The site on this Bacteroidota acetyltransferase (GNAT) domain-containing protein poses a problem of mixed chemistry. Hydrophobic side chains lie among glutamates and glutamines, so a binder must cover nonpolar surface while leaving the polar groups with partners or access to water.

Target sequence: MSLTIQQVPLEIIWQVRQEVMYPEHTIEQVKLEDDALGRHLGLFAAGELRSVISLFQQGDSLQFRKFATLLPHQGKGFGKHLLQEVFAQAKADGLATIWCNARTAAAPLYQQFGMVPIGETWQQHGHQFVKMQVTL

Starting binder, a 117-residue nanobody: QVQLQESGGGLVQPGGSLRLSCAASGFTISFYNLRWYRQAPGEEREFVAFIFSPGDFTNYADSVKGRFTISRDNGKNTLYLQMNSLKPEDTAVYFCVAGKLRGPESWGQGTQVTVSS

Predicted structure:
């Protein structure tokens, strides 16, 4: 099975965010203010979209946001593969850190990549969050 | 009733071209993500091409990139697949498919394409 990663248009990103993360929200409500400044990637399996991620670089620090795998395809390693490639590319680019504001339920996945919690948790939109970061 | 009907299949020599059409009735194609799949005898259905809605983002299986072009005409409620530089390996039944990003929801009955000398 061929796995490829490519940039995808924001309209695809917003639809995945809405479908997977915020099914009760409108498309307008899932947009990020900084989306136009980000790099938005999709992982494709044999040409079909499986997972997306949004990347925002500031200096040598990379934030990822809205990491999601389409519901019928969850639990099959597609999200992990996409994140592996993001980490590999960030290392190859000589970046210093990767970080995210993680739902605490997702923290075990990010810990597999060496990310650790920084600071205290907070509540947002019915979910508990913590900043997670790794030095590359 | 939601229906997808493919047409334009047939016999063509290697290197030739065909244009497949898929007429939709009972729904508006601009609300759906559209795909072509194909199936050769004894094989599983294989993804061929995707066109996103809204907008015109497209993606293709590696085996057809540069040779096939998916398009749609919302005014005619019709999806197309332009197939150029056809090879014997392209021989299959081709299916028009409507659905969402997560995957297929409705399938046409298929149209046979045969690439042979």
């Amino acid at each position: 099975m061929s796995l490829t990663i490519q940039q995808v248009p924001l309209e695809i990103i917003w639809q995945v965010r809405q479908e997977v993360m915020y099914p009760e929200h409108t498309i307008e409500q899932v947009k990020l203010e900084d989306d136009a400044l980000g790099r938005h990637l999709g992982l494709f399996a044999a040409g079909e979209l499986r997972s997306v991620i949004s990347l925002f670089q500031q200096g040598d620090s990379l934030q990822f946001r809205k990491f999601a795998t389409l519901l019928p395809h969850q639990g099959k390693g597609f999200g992990k593969h996409l994140l592996q490639e993001v980490f590999a590319q960030a290392k190859a680019d000589g970046l210093a850190t990767i970080w995210c504001n993680a739902r605490t339920a997702a923290a075990p996945l990010y810990q597999q990549f060496g990310m650790v919690p920084i600071g205290e948790t907070w509540q947002q939109h019915g979910h508990q969050f913590v900043k997670m970061q790794v030095t590359l | 009733q939601v229906q997808l009907q493919e047409s334009g299949g047939g016999l063509v020599q290697p290197g030739g071209s065909l244009r497949l059409s898929c007429a939709a009735s009972g729904f508006t194609i601009s609300f759906y993500n559209l795909r072509w799949y194909r199936q050769a005898p004894g094989e599983e259905r294989e993804f061929v091409a995707f066109i996103f809605s809204p907008g015109d983002f497209t993606n293709y299986a590696d085996s057809v990139k540069g040779r096939f072009t998916i398009s749609r005409d919302n005014g005619k409620n019709t999806l197309y697949l332009q197939m150029n530089s056809l090879k014997p390996e392209d021989t299959a039944v081709y299916f028009c498919v409507a659905g969402k990003l997560r995957g297929p929801e409705s399938w046409g009955q298929g149209t046979q394409v045969t690439v042979s000398s």

Numbering is sequential along each chain and follows no antibody scheme. The structures are predicted, and every binding outcome is inferred from them without measurement.

In the starting model, the nanobody's CDR2 loop lays F52 and F57 around target I12, while CDR3 places L101 against target Q15 and L70. Binder R35 and R102 form salt bridges with target E48 and E19, respectively. Each variant is made from and compared with the current lead, initially this design, and only improvements are carried forward.

The predicted affinity of F57Y+N59L+R102Y is severely compromised. In the current lead, F57 covers target V8, P9, I12 and F44, N59 hydrogen-bonds to target Q6 and the G47 backbone, and R102 pairs with target E19. The variant adds a hydroxyl at a hydrophobic patch and removes an amide and a charge. It yields no reliable complex, and the three effects cannot be separated.

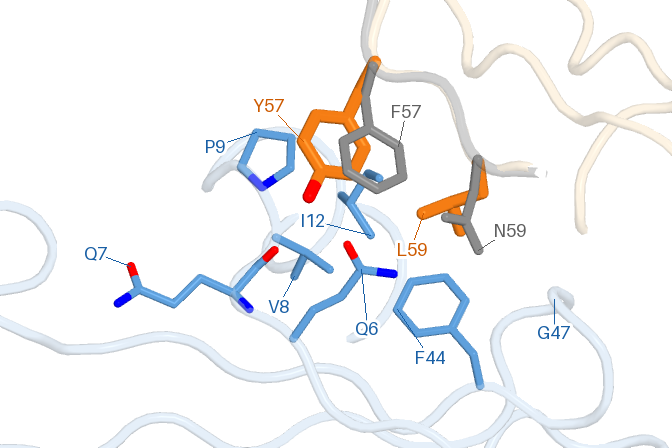
F57Y+N59L is overlaid on the earlier pose near target Q6, I12, F44 and G47, with old side chains gray, new ones orange and target residues blue. The close-ups each come from a single predicted structure, whose polar contacts are dashed; the text follows the consensus of the predictions, so the two can differ.

F52Y+D56G merits a look because it is predicted to impair binding. F52 rests against target E11, I12 and Q15, and tyrosine adds hydrogen bonds to Q15 and the E11 backbone. Binder position 56 has no lasting contact before or after, while R102 loses a backbone hydrogen bond to target H73. The new bonds may not repay the cost of desolvating a hydroxyl, or glycine may loosen the loop.

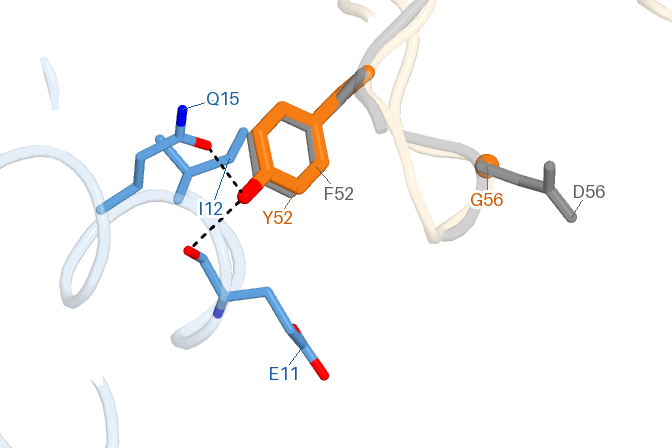
F52Y+D56G is shown with target E11, I12 and Q15.

Computed binding for F57W+L101K is much weaker. Both original side chains touch hydrophobic target residues, and the variant cannot be placed with confidence. The bulk of tryptophan, a charge beside target L70, or both may be responsible.

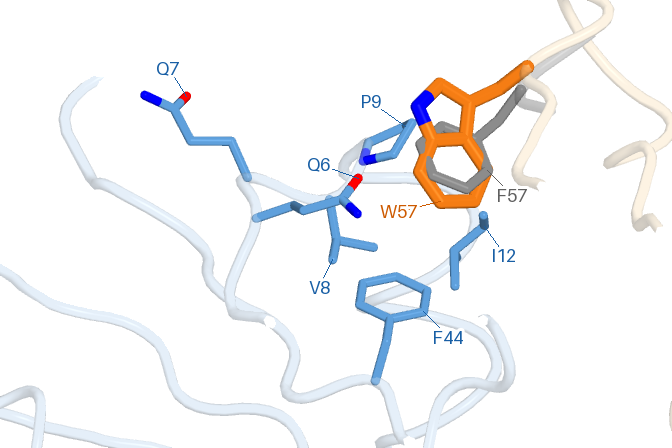
F57W is shown with target V8, P9, I12 and F44.

The modelled affinity of P104G falls sharply. Binder P104 has no persistent target contact, so contacts do not explain the loss of a dependable pose. Proline may hold CDR3 in a shape that flexible glycine cannot maintain.

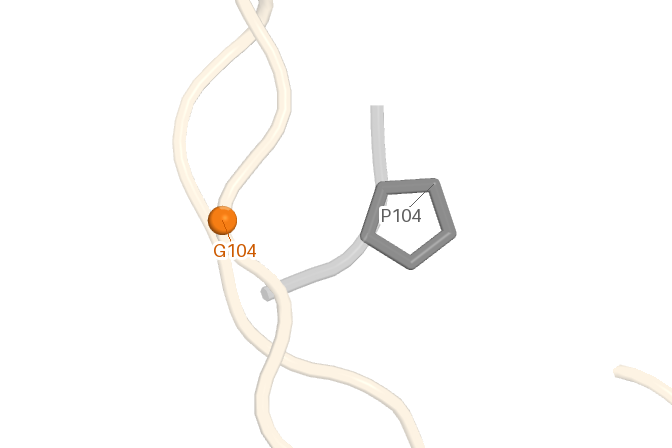
P104G is overlaid on the earlier pose, with no target residue near enough to draw.

L101I is of interest because it is predicted to improve binding, and it becomes the current lead. Leucine touches target Q15 and L70, whereas isoleucine meets I12, Q15, V16, E19 and L49 and hydrogen-bonds to E19 through its backbone. The binder's S53 backbone also bonds to target Q15. Broader packing along the helix apparently outweighs the loss of the binder's R35 and R102 salt bridges.

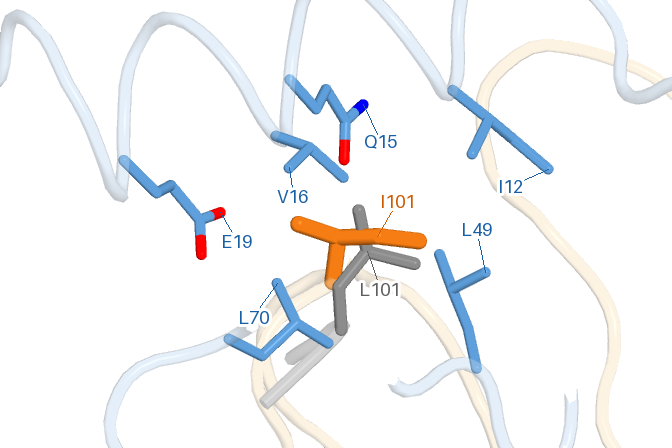
L101I is shown with target I12, Q15, V16, E19, L49 and L70.

For N33R+S53I, computation gives far weaker binding. N33 and the S53 backbone both hydrogen-bond to target Q15 in the current lead. Larger side chains may crowd that glutamine, although the variant offers no trustworthy pose to confirm this.

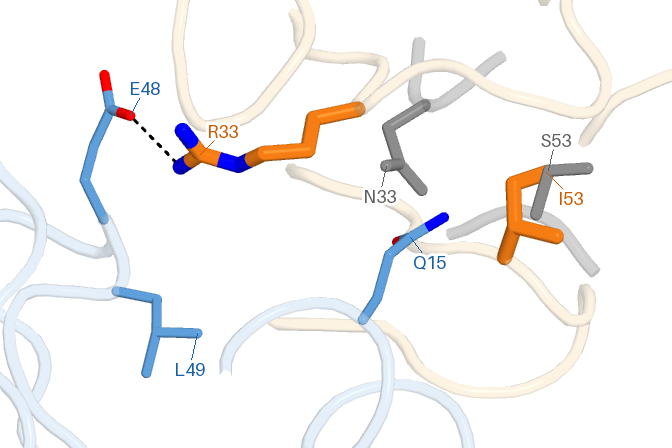
N33R+S53I is shown with target Q15, E48 and L49.

The predicted affinity of I101F+R102S is improved, and both substitutions are carried forward. Phenylalanine retains packing with target I12, Q15, V16 and L49 and reaches L70. Serine keeps arginine's backbone hydrogen bond to target E19 and adds a bond to the target L71 backbone. Binder R35 regains its salt bridge, while S53 loses its hydrogen bond. A large nonpolar residue beside a small polar one seems to suit this region, though neither effect is isolated.

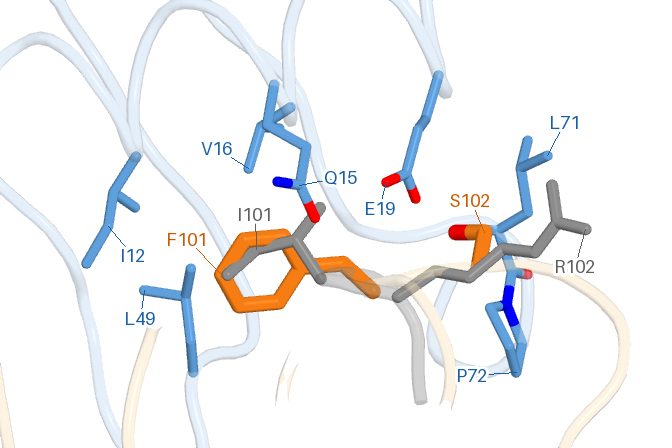
I101F+R102S is shown with target I12, V16, E19, L49 and L71.

S53G+F57I deserves attention because it is expected to impair binding greatly. S53 only grazes target Q15, so glycine gives up little direct contact. Isoleucine keeps target P9 and I12 and adds E11, but loses V8 and F44. The missing ring is a plausible cause, although loop flexibility may contribute.

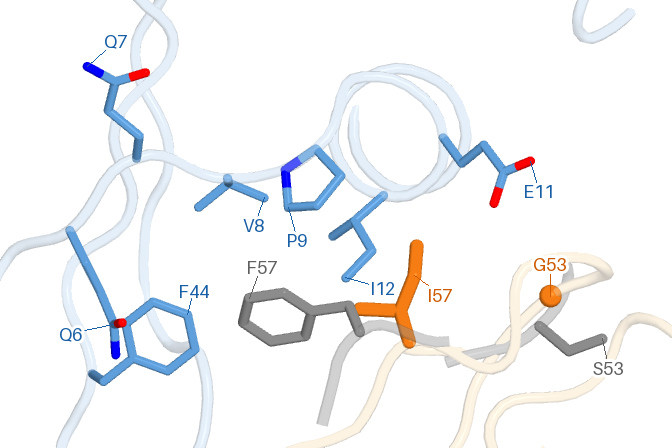
S53G+F57I is shown with target V8, P9, E11, I12 and F44.

Computed binding for R35H+K100W+F101Q is much weaker, with no credible complex. Histidine is unlikely to preserve the salt bridge to target E48, tryptophan adds bulk where lysine meets target Q15 and E19, and glutamine brings an amide to a largely hydrophobic patch. Any of these could be costly.

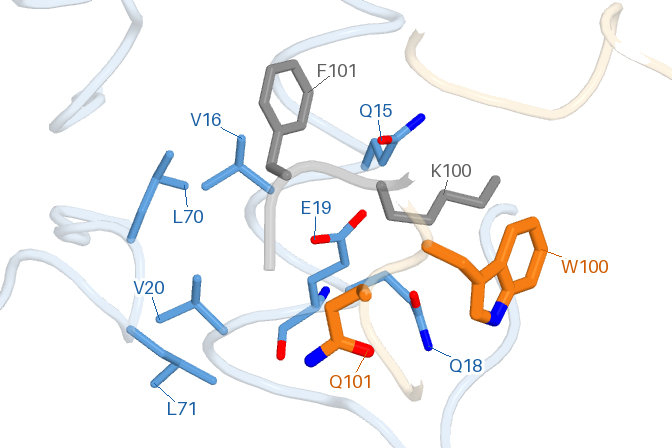
K100W+F101Q is overlaid on the earlier pose near target Q15, V16, E19 and L70.

The modelled affinity of F52Y+K100R is reduced. Tyrosine again bonds to the target E11 backbone, and arginine adds a salt bridge with target E19 to the packing that lysine provides. However, binder position 52 loses target Q15, and F57 loses target V8. In neither variant containing F52Y do extra polar bonds bring a net gain.

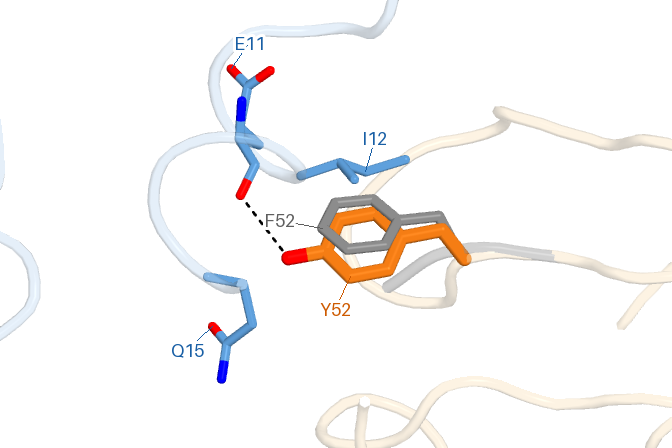
F52Y is shown with target E11, I12 and Q15.

F57W+N59Y+S102K merits a look because it is predicted to impair binding severely. It enlarges the ring beside target F44 and two residues that hydrogen-bond to the target backbone at G47 and L71. Crowding is plausible, but the pose is too uncertain to show it.

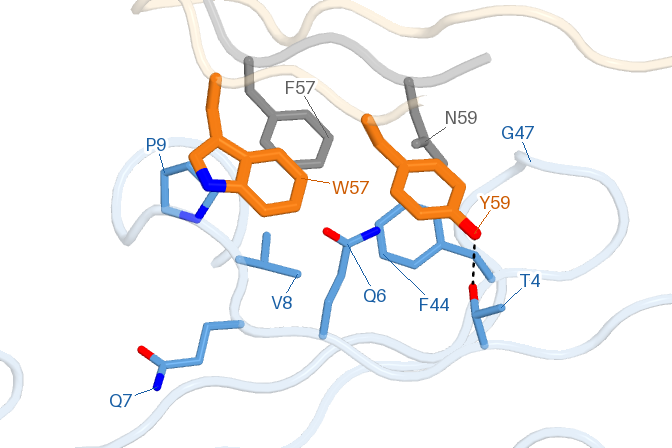
F57W+N59Y is shown with target Q6, V8, P9, F44 and G47.

For N33I+F101L, computation gives weaker binding. Isoleucine cannot make asparagine's hydrogen bond to target Q15, and leucine keeps target I12, Q15 and V16 but loses L49 and L70. Binder S102 also shifts a hydrogen bond from target L71 to E19. New packing by binder F50 and P54 apparently fails to compensate.

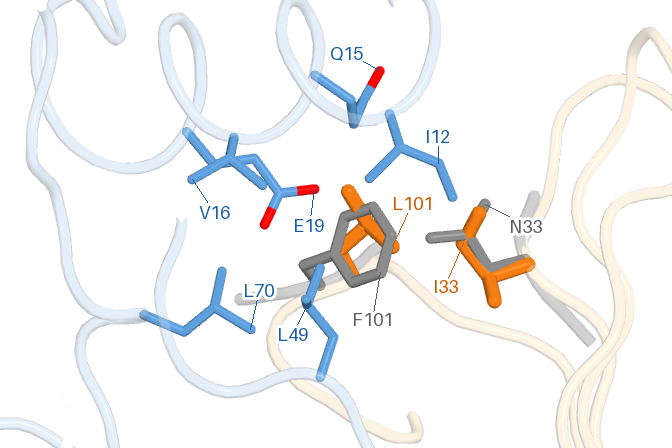
N33I+F101L is shown with target I12, Q15, V16, L49 and L70.

The predicted affinity of S53R+F101D is severely compromised, and no reliable pose emerges. Aspartate puts a negative charge where phenylalanine covers target I12, V16, L49 and L70, close to the acidic E19. This probably incurs desolvation and repulsion, while arginine may not fit where serine skims target Q15.

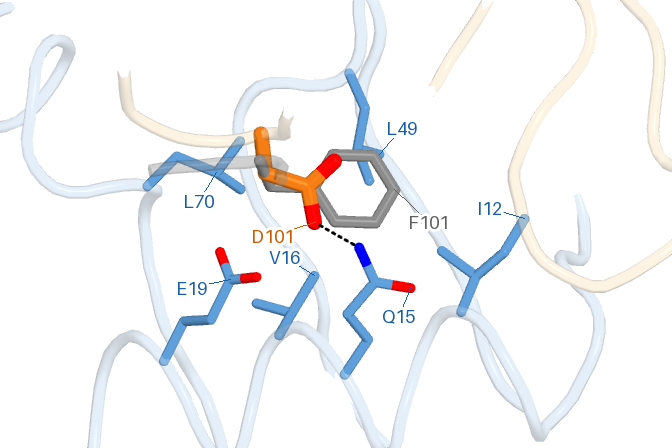
F101D is shown with target I12, V16, E19, L49 and L70.

F52V+S53N+F101L is of interest because it is expected to improve binding, and it becomes the current lead. Valine retains only target I12 of phenylalanine's three partners, binder F50 now meets I12 too, and the N53 backbone hydrogen-bonds to target Q15. Leucine's packing narrows to target Q15 and L70, and the binder's R35 salt bridge is lost. A smaller residue at binder position 52 may let CDR2 settle better, but the contacts explain the gain only partly.

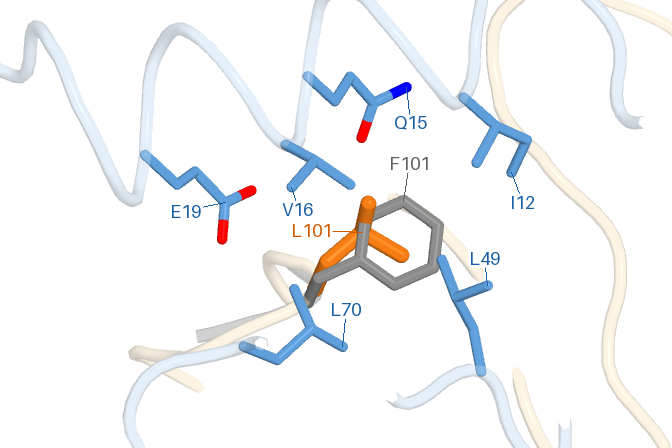
F101L is shown with target I12, Q15, V16, E19 and L70.

Computed binding for F57T is far weaker, with no dependable pose. F57 spans target P9, I12 and F44, which small, polar threonine probably cannot cover. This single substitution gives the most direct evidence that the ring matters.

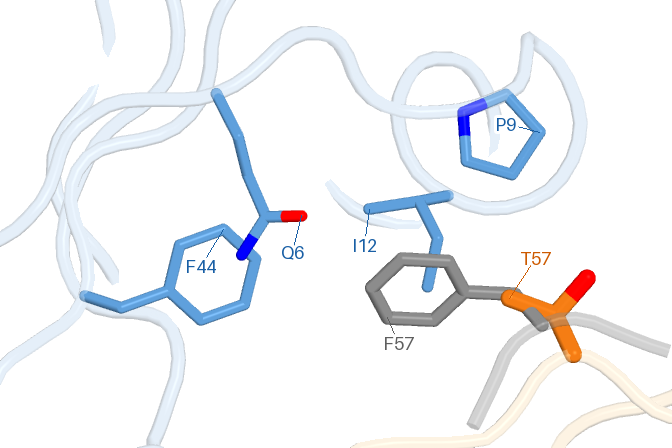
F57T is overlaid on the earlier pose near target Q6, P9, I12 and F44.

The modelled affinity of N59L+L101M+G103M falls sharply. L59 trades a hydrogen bond to the target G47 backbone for contact with target F44, which binder F57 loses. M101 exchanges target L70 for I12, and M103, like glycine, only brushes target E19. Leucine may displace the F57 ring, although the substitutions are not tested separately.

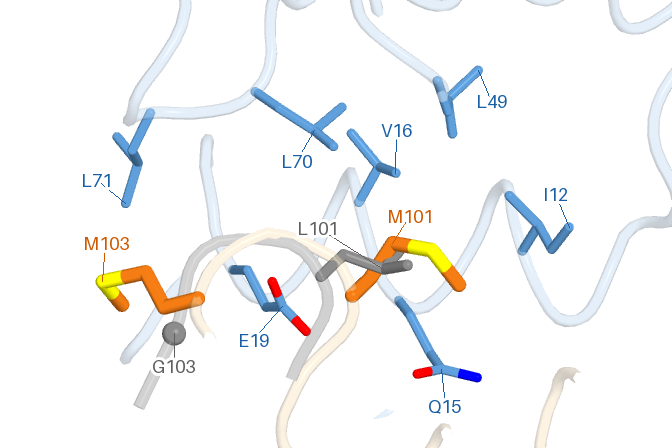
L101M+G103M is shown with target I12, Q15, E19 and L70.

The best design overall differs from the start by F52V+S53N+R102S, with position 101 back at leucine. Its modelled interface is confident, and its predicted binding is far better than that of the starting design.

Final sequence: QVQLQESGGGLVQPGGSLRLSCAASGFTISFYNLRWYRQAPGEEREFVAFIVNPGDFTNYADSVKGRFTISRDNGKNTLYLQMNSLKPEDTAVYFCVAGKLSGPESWGQGTQVTVSS

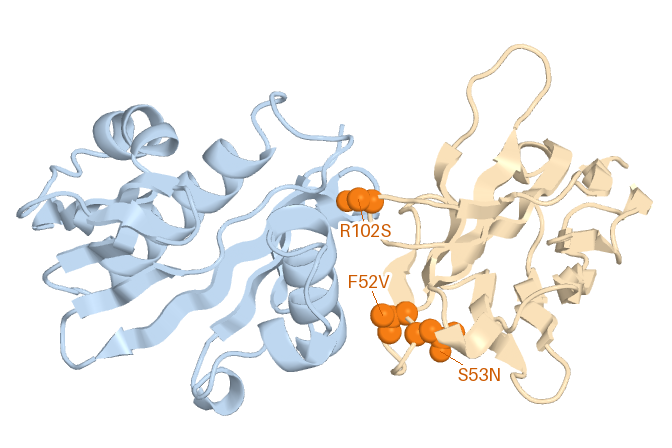
The final complex shows the target in pale blue and the binder in pale orange, with the F52V+S53N+R102S side chains as orange spheres.

The predictions favor a binder that covers target P9, I12 and F44 with phenylalanine at position 57, supported at I12 by the nonpolar F50 and a compact V52. Binder position 101 suits a hydrophobic residue near target Q15 and L70, and the choice among leucine, isoleucine and phenylalanine appears to depend on the other substitutions present.

Around this packing, the favored design relies on hydrogen bonds. N33 and the N53 backbone engage target Q15, N59 engages target G47, and framework Y37, with F47 packing nearby, engages target E48. The CDR3 backbone bonds to target E19, and the small, polar S102 bonds to target L71. Neither starting salt bridge is needed.

The predictions argue against replacing binder F57 or exchanging P104 for glycine. They also disfavor polar or charged residues at binder position 101, tyrosine at 52, and larger replacements for N33 or N59, although that evidence comes only from combined substitutions.